The target is a BFN (bifunctional nuclease) domain-containing protein from Micrococcaceae, and the sequence shown may be only one domain of it. The site lies between the body of the domain, with its strands and a short helix, and the helical C-terminal tail. The binder is an 87-residue minibinder with three helices.

Target sequence: MIPVSITGVRVELPSTQPVVLVGEIEGNRQIPIWIGAPEASAIAMAQQGIETERPLTHDLFINTLAATGVSIDRVEINRVEGAVFYSSLVLSNGSRIDARTSDALALSLRAGAPVFCDESVMEETGIVPERVDDDVIEDEEKLKEFREFLDTIDPEDFAS

Starting binder: HLKIVLKKARKTMMKALKMMKKLFPEIPDEMVEKFEEEIEEMLEYIKNKYPGENPGKEDFFYIKILIQSLMEYKLMQYLEYVKKKKQ

All structures and binding outcomes here are computational estimates, and none has been measured.

Binder helix 3 runs through the site, meeting target V11, A44 and M45 on one side and L150, P155 and F158 on the other. Helix 1 follows the tail from target K142 to A159. Substitutions are always in the binder, and each trial is compared with the reference, the best design so far, initially the starting binder.

Trial 1 makes F60D, Q68M and E72D. F60 rests on target P155, F158 and A159, Q68 hydrogen-bonds to target D151, and E72 pairs with target R10. The variant is a far poorer predicted binder. D60 keeps only P155, M68 cannot supply the hydrogen bond, and D72 switches to target R147. Trading a ring for a charge on a nonpolar surface is plausibly part of the cost.

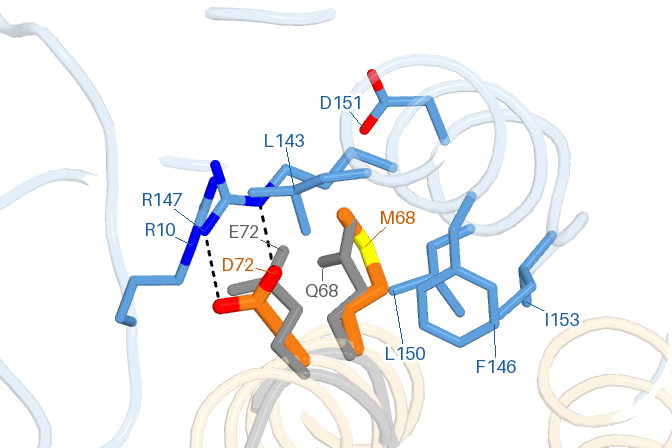
E72D and Q68M near target R10, R147, L150 and D151, with old side chains gray, new ones orange and target residues blue. Throughout, dashed lines are the polar contacts of just the one model drawn; the discussion ignores those that don't recur across predictions.

Trial 2 combines K64S and I65V. K64 hydrogen-bonds to the backbone of target D151 and I153, while I65 contacts target V9, R10, A40 and A44. This design scores below the reference. S64 loses both bonds and V65 loses both alanines, suggesting that the shorter side chains lack reach.

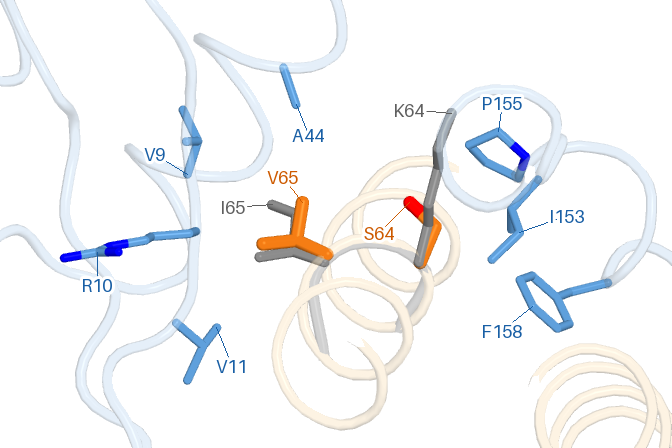
K64S and I65V with target V9, R10, A44, I153 and P155.

Trial 3 introduces M20I, K49A and E58R. M20 lies against target F146, K49 only grazes target A37, and E58 contacts target S41, M45 and L56. The result is expected to be a weaker binder. I20 still meets F146 and A49 has no steady partner. R58 keeps a backbone bond to S41 but leaves M45 and L56, which may account for the drop.

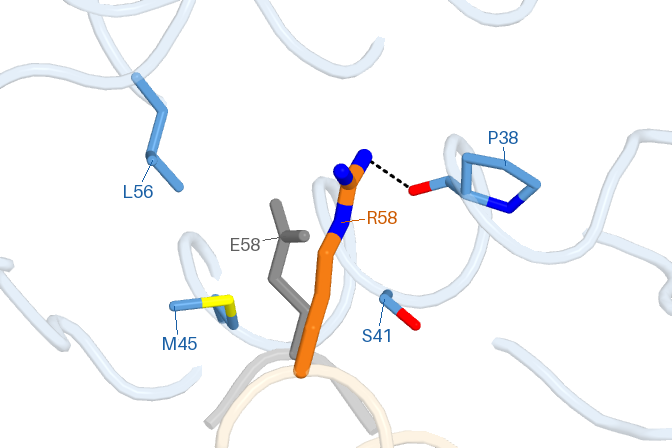
E58R beside target S41, M45 and L56.

Trial 4 tests Y45Q and M71I. Binder Y45 leans on target T16, and M71 sits against target F146 and L150. The pair scores far below the reference. Q45 hardly reaches T16, while I71 keeps both partners. The missing ring may matter, or branched isoleucine may fit less well than flexible methionine.

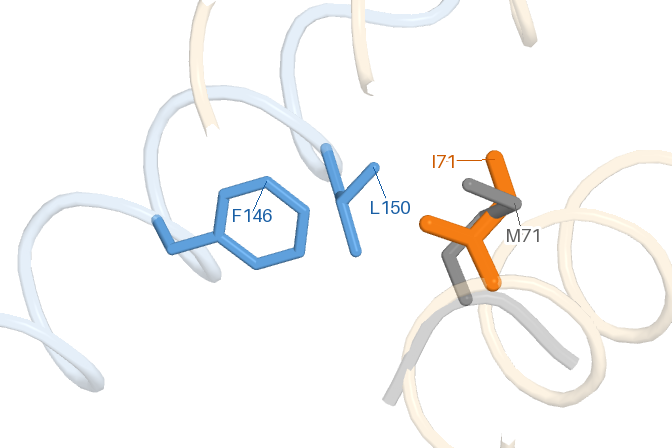
M71I against target F146 and L150.

Trial 5 brings A16E, F24N and E58L. A16 touches target F146, F24 touches target D139 and K142, and E58 lies by target S41, M45 and L56. The design is expected to be a much weaker binder. Its position on the target is too uncertain to read contacts from, though a carboxylate beside F146 would be chemically unfavorable.

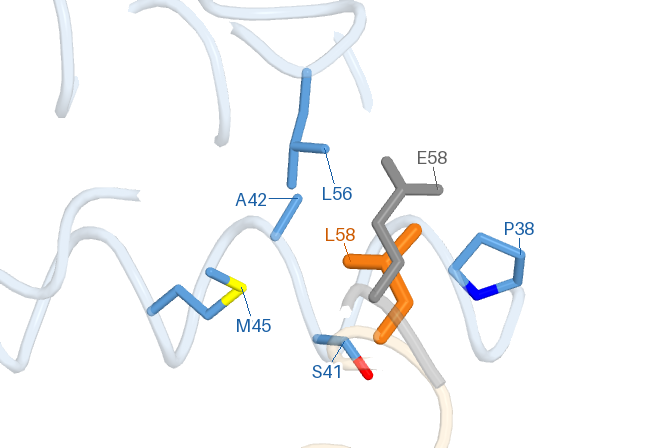
E58L with target S41, M45 and L56.

Trial 6 pairs M20L with F61M. M20 contacts target F146, and F61 sits among target A44, M45, Q48, I50 and P155. This variant is a far better predicted binder and becomes the reference, so both substitutions carry forward. L20 stays on F146, while M61 gives up P155 and adds target S41. A flexible chain may settle into this pocket more easily than a rigid ring, but the leucine could equally be responsible.

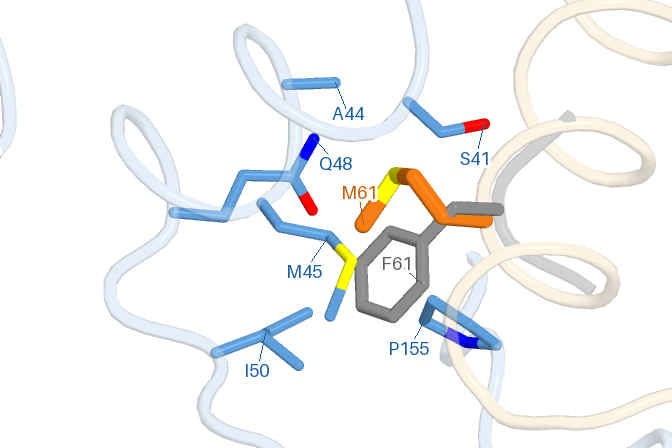
F61M among target S41, A44, M45, Q48, I50 and P155.

Trial 7 makes A9M and L23E. A9 now touches target F158, and L23 rests on target E145 and F146, with a backbone bond to target K142. The design scores far below the reference. M9 meets target I153 instead, and E23 retains only a contact with K142. Extra bulk at 9 and lost nonpolar cover for F146 are both plausible causes.

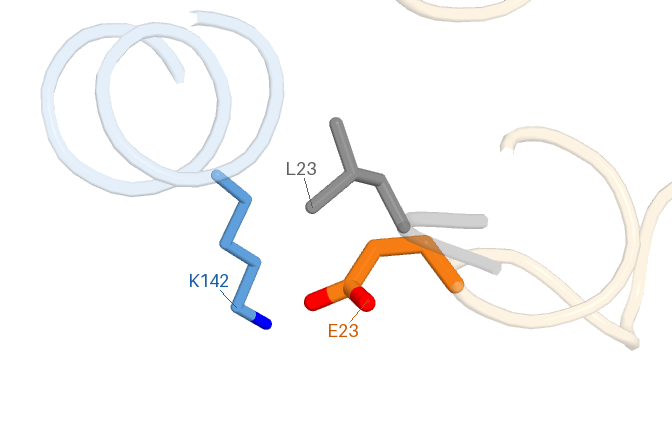
L23E near target K142, with the old binder laid onto the new pose.

Trial 8 combines K57E, F60W and L70W. K57 forms a salt bridge with target E156, F60 covers target P155, F158 and A159, and L70 touches target L13. It scores about level with the reference, which stays. E57 puts like charges together at E156, W60 adds a hydrogen bond to the F158 backbone, and W70 remains on L13. Gains and losses may cancel, and both tryptophans appear to find room.

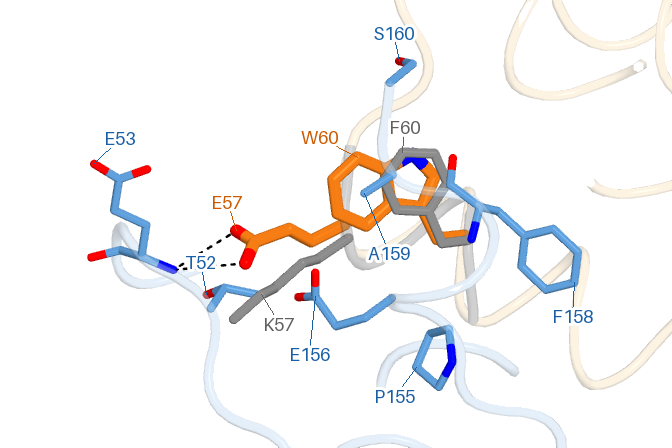
K57E and F60W with target T52, P155, E156, F158 and A159.

Trial 9 tests A9H, L23M and K57R. A9 contacts target F158, L23 contacts target K142, E145 and F146, and K57 pairs with target E156. The outcome is a much poorer predicted binder. H9 leaves F158, M23 loses E145 and the backbone bond, and R57 pairs with target D157. Several contacts along the tail change, so a larger residue at 9 may again be displacing it.

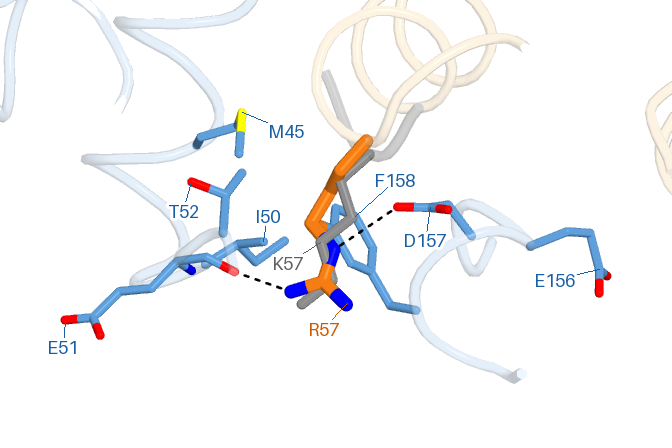
R57 replacing K57 near target T52, E156, D157 and F158.

Trial 10 introduces M19K, E72R and L75K. M19 lies on target F146 and F149, E72 now pairs with target R147, and L75 touches target L143 and F146. Predicted binding is essentially unchanged, and the reference stays. Both lysines keep the nonpolar contacts, presumably through their methylene groups, and K19 adds a salt bridge to target E145. R72 loses its salt bridge and approaches positive target R10, perhaps offsetting that gain.

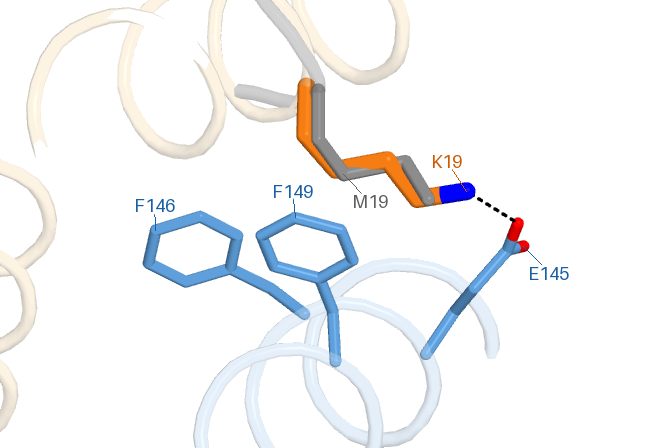
M19K beside target E145, F146 and F149.

Trial 11 makes A9G, F24R and M71D. A9 touches target F158, F24 touches target K142, and M71 touches target F146 and L150. This design is expected to be a far weaker binder. The pose shifts, G9 only brushes F158, and D71 loses L150. Salt bridges from R24 to target D133 and from D71 to target R147 apparently cannot compensate, and R24 also brings a like charge near R147.

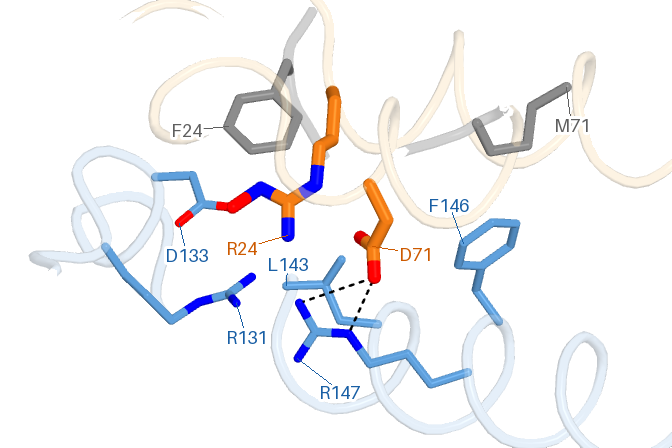
F24R and M71D near target D133, F146 and R147, with the old binder laid onto the new pose.

Trial 12 brings F24Y, L70F and M71P. The old residues contact target K142, L13, and the F146 and L150 pair, respectively. The variant falls far below the reference in score. All three positions keep their partners, so their contacts do not explain this. Proline lacks a backbone NH and probably strains helix 3.

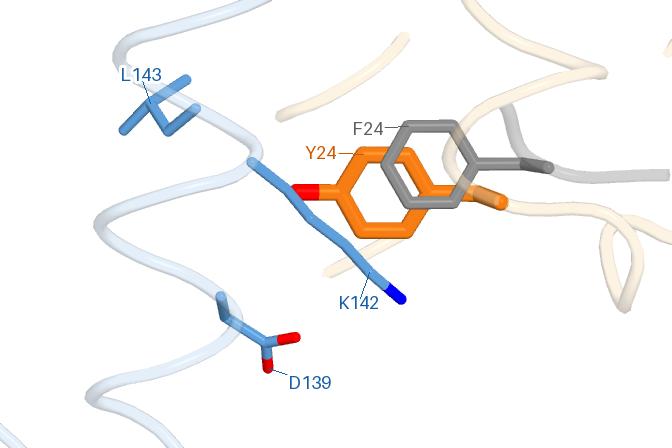
F24Y with target D139, K142 and L143.

Trial 13 combines I4L, K64N and Y73M. I4 touches target S160, Y73 touches target L13, and K64 hydrogen-bonds to target Q48 and the backbone of D151 and I153. It is a poorer predicted binder. L4 and M73 keep their partners, but N64 retains only a contact with target P155. Like serine, asparagine seems too short to make lysine's bonds.

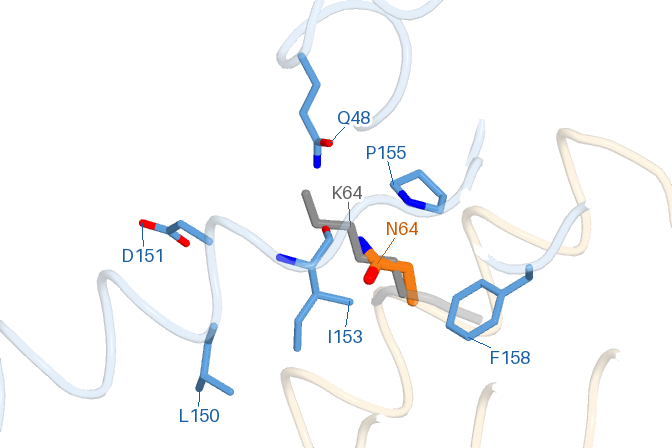
K64N near target Q48, D151, I153 and P155.

Trial 14 tests L20F, M61E and K64I. L20 rests on target F146, M61 fills the pocket by target A44, M45 and I50, and K64 bonds to target Q48, D151 and I153. A much weaker binder is expected. F20 stays on F146, E61 keeps only A44 and M45, and I64 packs against the tail without hydrogen bonds. A charge in the pocket and the loss of lysine's amino group probably both hurt.

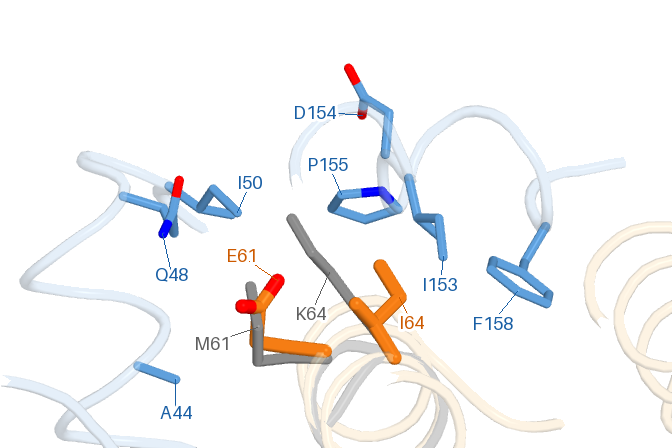
M61E and K64I with target A44, Q48, I50, I153 and P155.

Trial 15 makes A16S, M19K and M76Q. A16 only skims target F146, F149 and L150, M19 lies on F146 and F149, and M76 grazes target L143 and R147. This design scores above the reference and replaces it, carrying all three substitutions forward. S16 and Q76 remain marginal, while K19 keeps both rings and again pairs with target E145. That salt bridge, here without R72 or K75 alongside, is the likeliest source of the gain, though it is not tested alone.

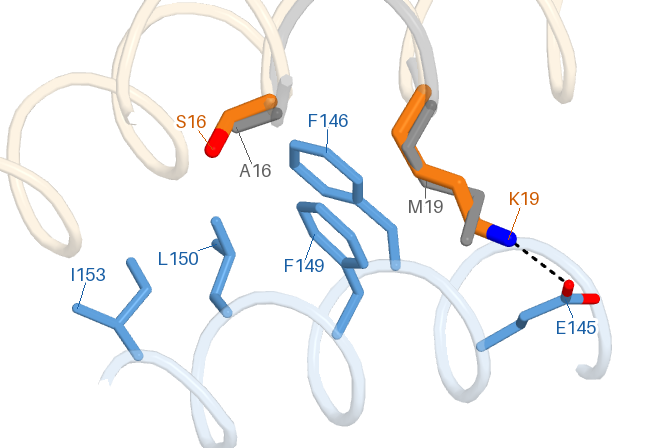
M19K and A16S with target E145, F146, F149 and L150.

Trial 16 pairs F60H with K86R. F60 covers target P155, F158 and A159, and K86 has no lasting target contact. The variant is a comparable predicted binder, so the reference stays. H60 keeps all three partners and bonds to the F158 backbone, while R86 just reaches target D135 and V136. Position 60 appears to accept various rings.

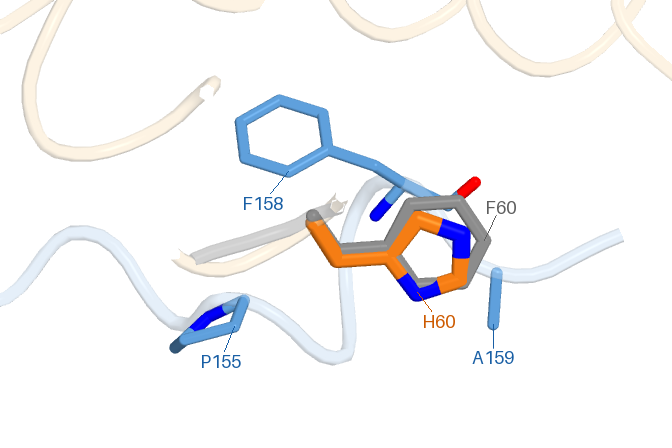
F60H against target P155, F158 and A159.

The best design overall is that of trial 15. It carries A16S, M19K, M20L, F61M and M76Q and is a far better predicted binder than the start, with a confidently modelled interface.

Final binder: HLKIVLKKARKTMMKSLKKLKKLFPEIPDEMVEKFEEEIEEMLEYIKNKYPGENPGKEDFMYIKILIQSLMEYKLQQYLEYVKKKKQ

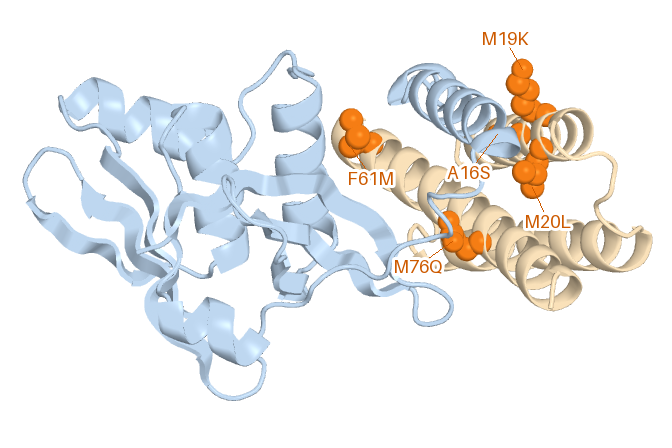
The final complex, with the target pale blue, the binder pale orange and side chains that differ from the start as orange spheres.

Every trial changes several residues, so the preferences of individual positions are inferences. On helix 3, the predictions favor a ring at 60 over target P155 and F158, methionine at 61 by target A44, M45 and I50, lysine at 64 to reach the backbone of target D151 and I153, and methionine at 71 against target F146 and L150. The best design also keeps binder Y62 and I65 against the domain body and Q68 bonded to target D151.

Along helix 1, the predictions favor alanine at 9 beside target F158, leucines at 20 and 23 on target F146, and lysine at 19, which covers target F146 and F149 while pairing with E145. They also favor keeping phenylalanine at 24, in the following loop. They disfavor acidic side chains on the nonpolar contacts at 23, 60, 61 and 71, short or nonpolar replacements at 64, resizing position 9, and proline within helix 3. Charge appears most useful at the edge of a nonpolar patch, where it adds a partner without giving up the packing.